The target is a TusA family sulfurtransferase from Gammaproteobacteria.

Target sequence: MPSDQSLCVTDLKVDMTLDVTGLRCPMPLLKARQQLRAMPAHALLLVRADDPGARRDIPAWLGQADHELVHFADQDGVYEFFIRVGG

Starting nanobody binder, numbered sequentially along the chain: QVKLQESGGGLVQPGESLTLSCAVSVRVSEVEIAGWYRQAPGKQREMVASINRKLSPLYLDSVKGRFTVSRDNTKNTVKLQMNSLKPEDTAIYYCNALLLEDSDLNLYWGQGTQVTVSS

Here is the predicted structure of the unmutated complex.
């Protein structure tokens, strides 16, 4: 089974990138929440995190929020969450 | 253990249609993101289409308007309707599913199904 998630290419037009690599739980989620509040509806946020806790925390919070996870990638231990702002 | 199985591939003429199906061994409504990827010989695997838990689709620009991704909760499948097929669509097509399980986010892949569009 190819582990080519890090090799997948998408043509997503990102409006903002938030790099929270190097930060540990709960900071990646808290900073993502703060950034999303400052963005207009339907904008696309890319959050980059390398804390394993973010893999659980961000998707779990999004399941209860008005925002959507639309794409996810793992680039050699850097997790990329593509989040569309709710409206 | 989560299993995905693609079906519906084949050989077609340009301009024809195919429907790919991906049978999922867990409730398809619990999948965070279900996606279709393709890989042609000598090329990187690329996302073709995906659909998230809230049914928001994404498409590769070159397939927009021709391909439609959907979930069928009754049949527990993810489908890719491929219309107006072109030789450049020739590839092995894989489905995948991203699930939040217990306390981690896990990605599962199918084995792939060949789609060949004659030139």
């Amino acid at each position: 089974m190819p582990s080519d998630q890090s090799l997948c290419v998408t043509d997503l037009k990102v409006d903002m990138t938030l790099d929270v690599t190097g930060l540990r739980c709960p900071m990646p989620l808290l900073k993502a929440r703060q950034q999303l509040r400052a963005m207009p509806a339907h904008a696309l946020l890319l959050v980059r995190a390398d804390d394993p806790g973010a893999r659980r925390d961000i998707p779990a919070w999004l399941g209860q929020a008005d925002h959507e996870l639309v794409h996810f990638a793992d680039q050699d231990g850097v997790y990329e969450f593509f989040i569309r702002v709710g409206g | 253990q989560v299993k995905l199985q693609e079906s519906g591939g084949g050989l077609v003429q340009p301009g024809e249609s195919l429907t790919l199906s991906c049978a999922v061994s867990v409730r398809v409504s619990e999948v965070e993101i279900a996606g279709w990827y393709r890989q042609a010989p000598g090329k990187q695997r690329e996302m073709v289409a995906s659909i998230n838990r809230k049914l928001s689709p994404l498409y590769l620009d070159s397939v927009k308007g021709r391909f439609t991704v959907s979930r069928d909760n009754t049949k527990n499948t993810v489908k890719l309707q491929m219309n107006s097929l072109k030789p450049e669509d020739t590839a092995i097509y894989y489905c995948n599913a991203l699930l939040l399980e217990d306390s981690d986010l896990n990605l599962y892949w199918g084995q792939g199904t060949q789609v060949t569009v004659s030139s």

All structures and binding outcomes here are computed by a model, and none has been measured.

## Variant 1

Problem: What does L58Y+L105Q+N106A do to the starting design?

Solution: Predicted binding is greatly reduced, and the binder docks differently. Binder Leu105 had rested against target Arg55, Pro59 and Phe72, whereas Gln105 only grazes Arg55. Binder Tyr58 spreads beyond target Leu12 and Val70, and binder Ala106 reaches target Pro59, but these gains apparently cannot replace a hydrophobic anchor. The starting design remains the current lead.

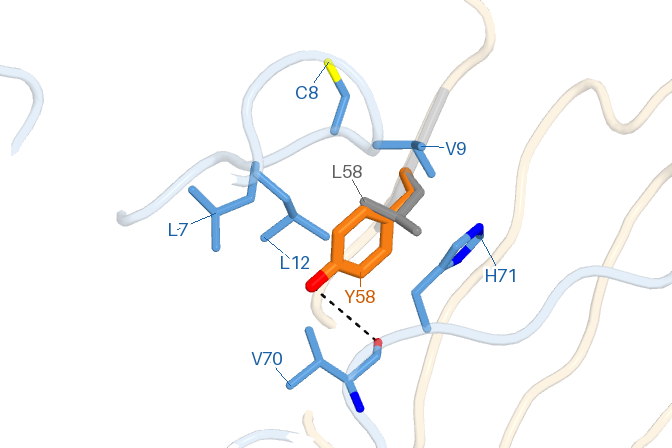
L58Y near target Cys8, Leu12 and Val70, with the old binder laid onto the new pose (old side chain gray, new orange, target residues blue). Only one of the repeated predictions is pictured each time, with dashes for its possible hydrogen bonds; the text counts only contacts that most of the models share.

## Variant 2

Problem: How does the binder respond to I33A+L107V?

Solution: The pair is expected to hurt badly and is dropped. Binder Ile33 had covered target Leu69, Val70 and His71, while binder Leu107 touched target Gln5. With both shortened, the model finds no reliable placement, perhaps because alanine leaves too little surface against that target strand.

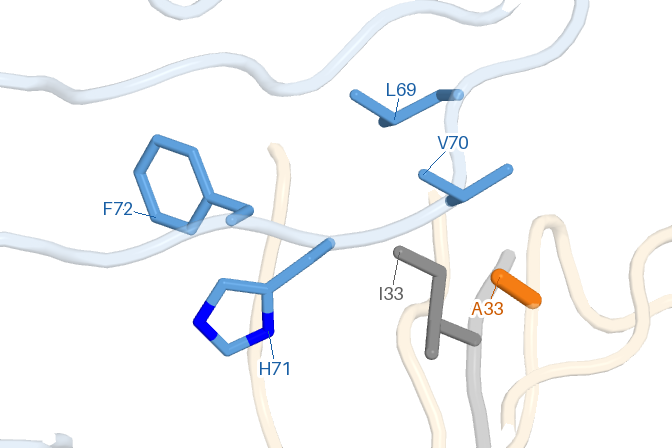
I33A beside target Leu69, Val70, His71 and Phe72.

## Variant 3

Problem: What follows from K54R+L98V+L107Q?

Solution: Predicted binding is improved, and this becomes the current lead. Binder Gln107 trades leucine's contact with target Gln5 for a hydrogen bond to the target's Asp74 backbone, something a leucine side chain cannot offer. Binder Val98 still meets target Phe72. Binder Arg54 stays against target Glu68 but loses lysine's bonds to the target backbone at Ala65 and His67. Elsewhere, binder Ile33 reaches target Phe72, and binder Tyr37 bonds to target His71. Closer seating along this strand may explain the gain, though no mutation is isolated.

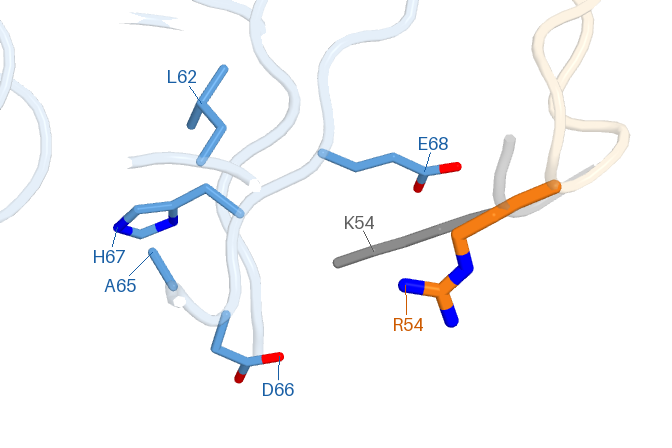
K54R near target Ala65, His67 and Glu68.

## Variant 4

Problem: How does N52L+L100F+L105I compare with the current lead?

Solution: It is expected to reduce affinity sharply and is discarded, with no dependable complex predicted. Binder Asn52 had hydrogen-bonded to target Glu68 and the Leu69 backbone, which leucine's side chain cannot do. Binder Ile105 may also fit target Pro59, Phe72 and Phe81 less well than leucine, while binder Phe100 adds bulk where leucine only brushed Pro59.

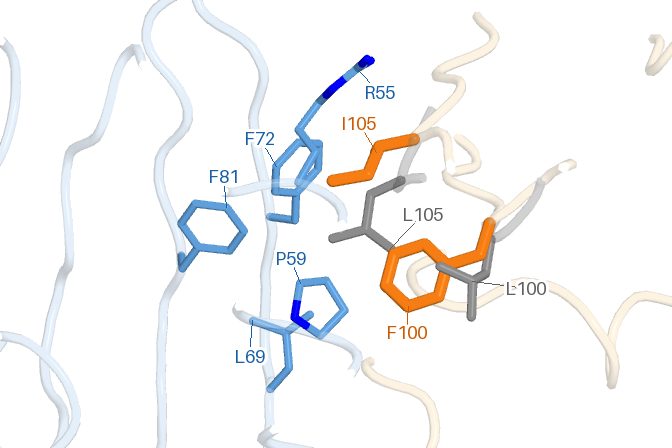
L105I+L100F laid onto the earlier pose, near target Pro59, Phe72 and Phe81.

## Variant 5

Problem: What is the effect of S56A+L100A?

Solution: Predicted binding is much reduced, so the current lead stands. No trustworthy docking emerges. Binder Ser56 loses the hydroxyl that bonded to target Glu68, a plausible cause. Binder Leu100 had little contact with target Pro59, but it might support the shape of its own loop, CDR3.

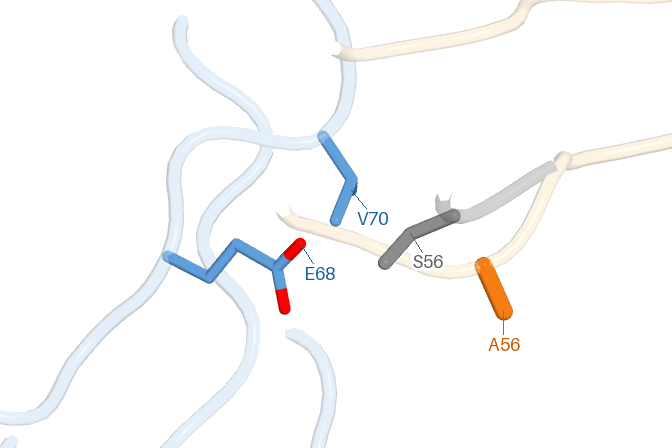
S56A laid onto the earlier pose, beside target Glu68 and Val70.

## Variant 6

Problem: What happens with N52V+Y59K+L105Y?

Solution: These mutations are expected to hurt severely and are not kept. The model cannot settle on a binding position. Valine removes binder Asn52's hydrogen bonds to target Glu68 and Leu69, and binder Tyr105 may be too large for the space by target Pro59, Phe72 and Phe81. Binder Tyr59 had only skimmed target Leu12.

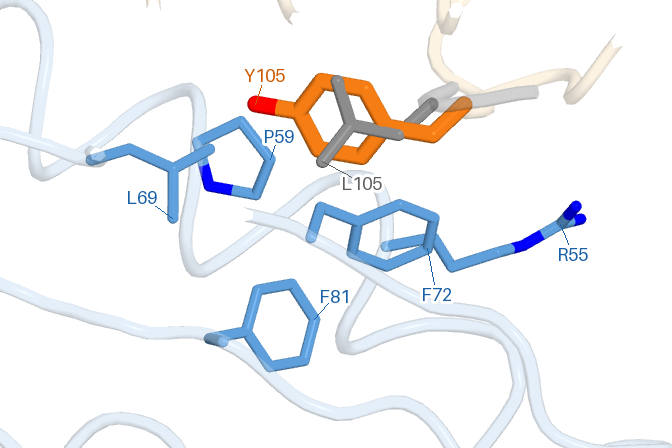
L105Y laid onto the earlier pose, among target Pro59, Phe72 and Phe81.

## Variant 7

Problem: How does R54S+Q107H fare?

Solution: Predicted binding is reduced, and the current lead is retained. Binder Ser54 hardly reaches target Glu68, where arginine had rested. Binder His107 contacts target Phe72 and bonds to its backbone instead of Asp74's. Meanwhile, binder Val98 loses target Phe72, and binder Ser50 shifts from target His71 to the Val70 backbone. The new contacts seem not to repay those lost.

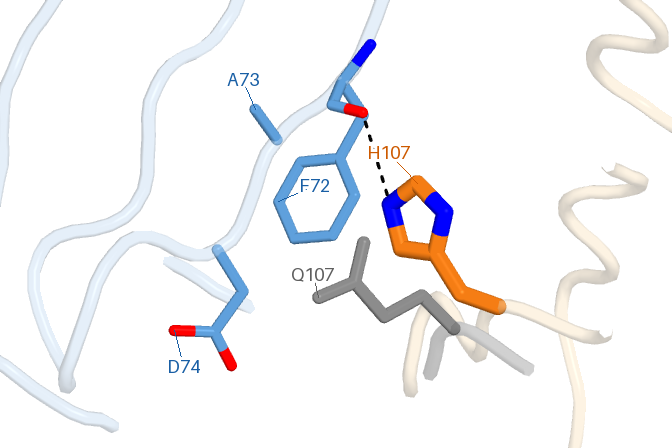
Q107H alongside target Phe72, Ala73 and Asp74.

## Variant 8

Problem: What should be expected of L100I+D104V?

Solution: The pair is expected to enhance affinity and is carried forward. Binder Asp104 had formed salt bridges with target Arg55 and Arg56. Valine gives these up and lies against both arginines, whose long side chains offer nonpolar surface as well as charge. Binder Leu105 gains a backbone-to-backbone hydrogen bond with target Arg55 and contact with target Leu69, suggesting a better-seated loop. Binder Ile100, like leucine, only grazes target Pro59, but its contribution cannot be separated out.

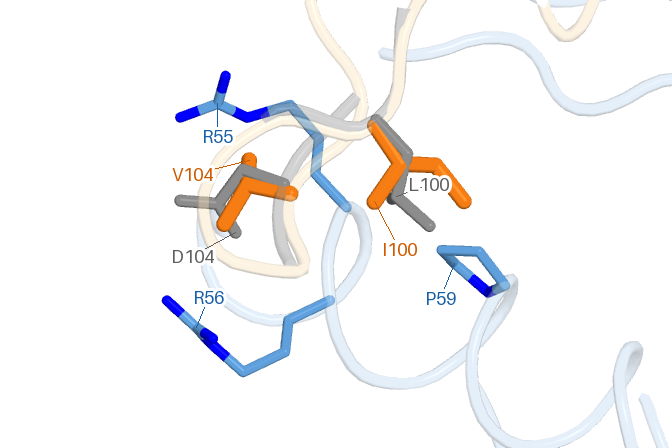
D104V+L100I near target Arg55, Arg56 and Pro59.

## Variant 9

Problem: Where does V98W+S103A leave predicted binding?

Solution: It is greatly reduced, and the variant is set aside. Binder Trp98 extends from target Phe72 to Ala73 and Asp74 and bonds to the Phe72 backbone, while binder Ala103 keeps serine's contact with target Arg56. However, binder Ile33 loses target Phe72, and binder Leu105 loses its recently gained contacts with target Arg55 and Leu69. The large ring may wedge these binder residues away.

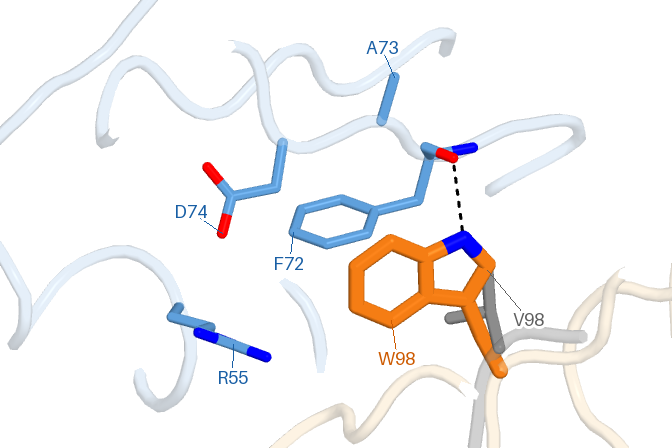
V98W beside target Phe72, Ala73 and Asp74.

## Variant 10

Problem: What comes of S50A+N52L+S56G?

Solution: A large reduction in affinity is expected, so none is adopted. The mutations strip the binder's CDR2 loop of polar groups: Ser50 had bonded to target Val70 and His71, Asn52 to target Glu68 and Leu69, and Ser56 to target Glu68. No convincing complex remains, suggesting that this network positions the binder.

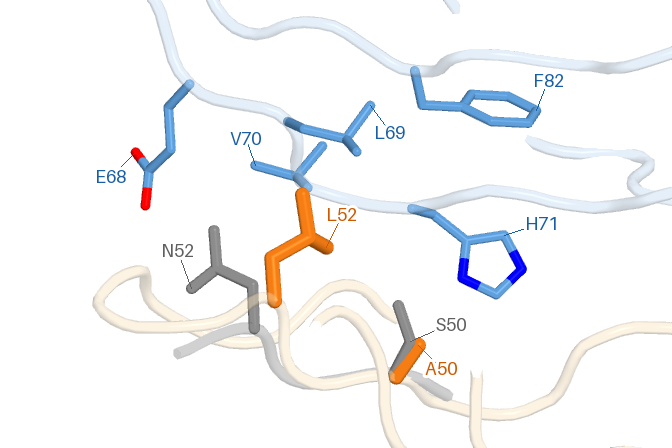
N52L+S50A laid onto the earlier pose, along target Glu68, Leu69, Val70 and His71.

## Variant 11

Problem: How does I33N+D102W affect the current lead?

Solution: Predicted binding is essentially unchanged, and the current lead stays. Binder Asn33 gives up isoleucine's contact with target Leu69 and Val70 but hydrogen-bonds to target His71 and the Phe72 backbone, so polar bonds may compensate for lost packing. Binder Trp102, like aspartate before it, scarcely meets target Arg56.

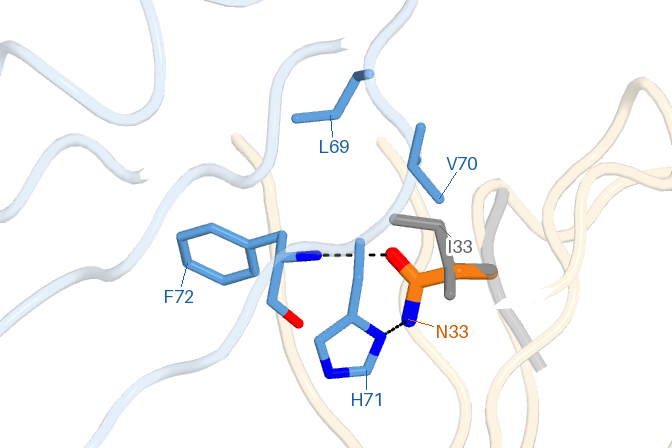
I33N beside target Leu69, Val70, His71 and Phe72.

## Variant 12

Problem: What does the model make of E30D+S103G+V104T?

Solution: Expected affinity is about the same, and the variant is not adopted. Binder position 30 has no lasting target contact with either side chain. Binder Gly103 only brushes target Arg56, where serine had rested, and binder Thr104 keeps target Arg55 but loses Arg56. This part of the loop appears to tolerate modest changes.

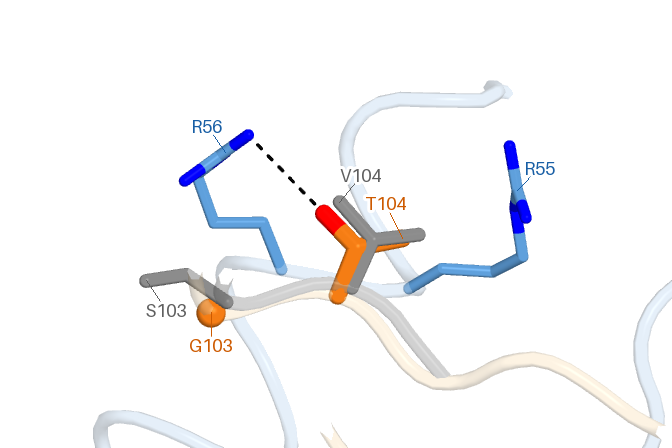
V104T+S103G near target Arg55 and Arg56.

## Variant 13

Problem: What is the result of R53I+P57T+S103G?

Solution: The combination is expected to help and becomes the current lead. Binder position 53 still has no persistent target contact, and binder Thr57 just reaches target Arg84. Binder Gly103 again loosens contact with target Arg56, while binder Leu58 gains target Val70. These small shifts do not clearly explain the improvement.

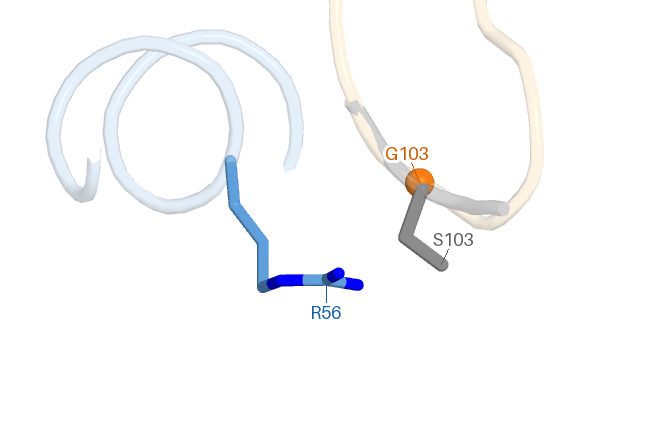
S103G next to target Arg56.

## Variant 14

Problem: How does S50W+Y59W+V104D perform?

Solution: Predicted binding is strongly reduced, leaving the current lead in place. Binder Trp50 touches target His71 but loses serine's hydrogen bond, and binder Trp59 remains marginal to target Leu12. Binder Asp104 restores a salt bridge with target Arg56. Elsewhere, binder Ile33 loses target Phe72 and binder Arg45 loses target Cys8 and Val9, possibly because bulk at position 50 shifts the binder.

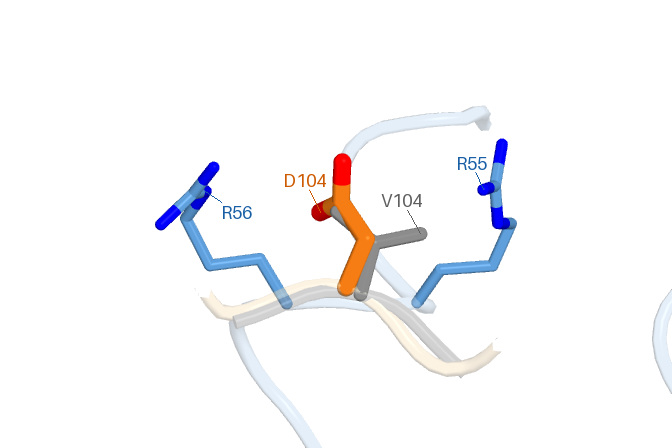
V104D beside target Arg55 and Arg56.

## Variant 15

Problem: What does N52I+Y59I+N106E do?

Solution: It is expected to hurt greatly and is rejected, with the binder's placement left uncertain. Binder Asn52's bonds to target Glu68 and Leu69 are again removed, the likeliest cause given earlier variants. Replacing binder Asn106, which bonded to target Arg55, may add to the cost. Binder Tyr59 had little contact with target Leu12.

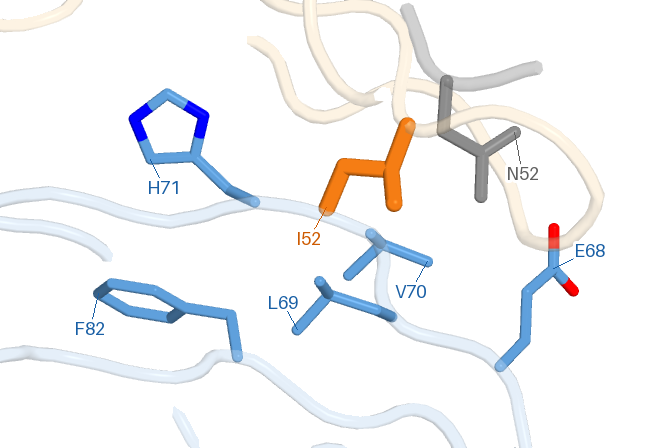
N52I laid onto the earlier pose, near target Glu68, Leu69 and Val70.

## Variant 16

Problem: How does the binder fare with I33F+S50G+L58T?

Solution: Predicted affinity falls steeply, and the current lead holds. No reliable arrangement is found. Binder Phe33 may crowd the target stretch from Leu69 to Phe72 that isoleucine covered. Binder Gly50 lacks the hydroxyl that bonded to target His71, and binder Thr58 offers target Val70 less nonpolar surface than leucine.

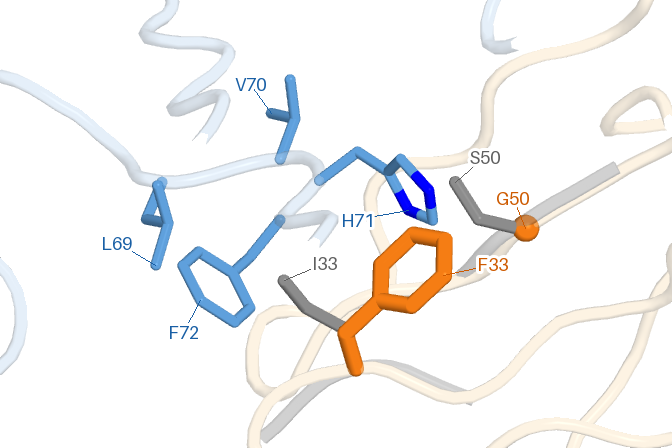
I33F+S50G laid onto the earlier pose, along target Leu69, Val70, His71 and Phe72.

## Variant 17

Problem: What is the effect of V104A+L105K?

Solution: The pair is expected to reduce affinity greatly and is not kept. Binder Ala104 still meets target Arg55 and Arg56. Binder Lys105 retains target Pro59, Leu69 and Phe72 but loses Phe81 and the backbone hydrogen bonds to Arg55. Binder Ile33 also loses target Val70, and binder Gln107 its bond to target Phe72. Placing a charge in such nonpolar surroundings is probably costly.

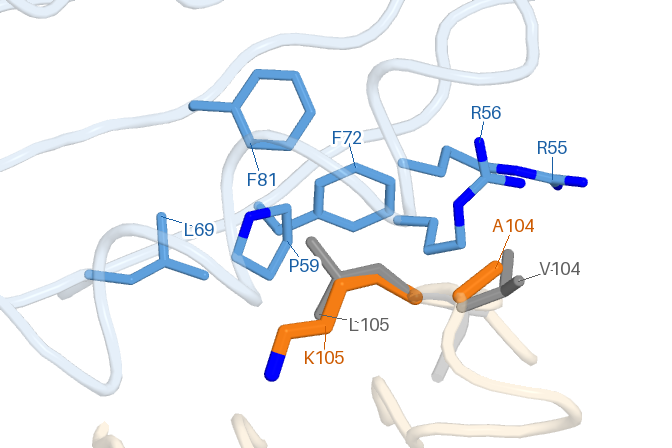
L105K+V104A among target Arg55, Arg56, Pro59, Phe72 and Phe81.

## What the predictions favor

The best design overall is variant 13, whose predicted binding is greatly improved over the start. It carries R53I+K54R+P57T+L98V+L100I+S103G+D104V+L107Q.

Final sequence: QVKLQESGGGLVQPGESLTLSCAVSVRVSEVEIAGWYRQAPGKQREMVASINIRLSTLYLDSVKGRFTVSRDNTKNTVKLQMNSLKPEDTAIYYCNAVLIEDGVLNQYWGQGTQVTVSS

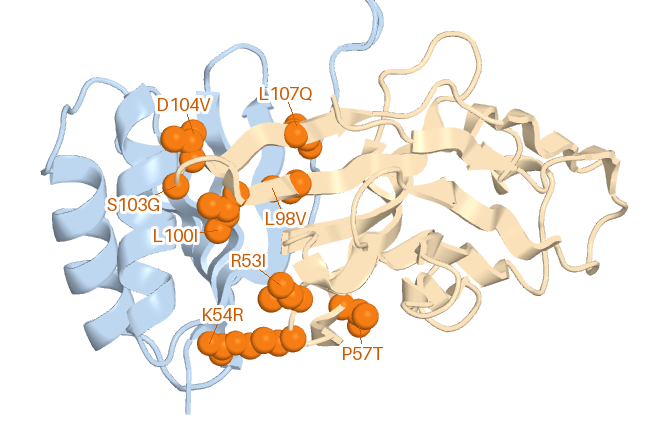
The whole final complex, with the target pale blue, the binder pale orange and side chains that differ from the start as orange spheres.

The predictions favor a binder that grips the target strand from Glu68 to Asp74. That means small polar side chains at binder Ser50, Asn52 and Ser56, bonding to target His71, Glu68 and the strand's backbone. Binder Ile33 covers the same strand, although asparagine appears tolerated. Binder Val98 and Gln107, introduced together with Arg54, suit target Phe72 and Asp74. The binder's framework adds contacts around target Cys8 and Val9 through residues that were never varied.

Beside the target helix, the predictions favor leucine at binder position 105, nestled among target Pro59, Leu69, Phe72 and Phe81. Binder Val104 suits target Arg55 and Arg56 without needing an opposite charge.

They disfavor hydrophobic replacements for binder Asn52, loss of the hydroxyls at binder positions 50 and 56, large aromatics at 33, 50 or 98, alanine at 33, and every replacement tried for Leu105. Because the mutations always came in groups, each of these preferences is an inference.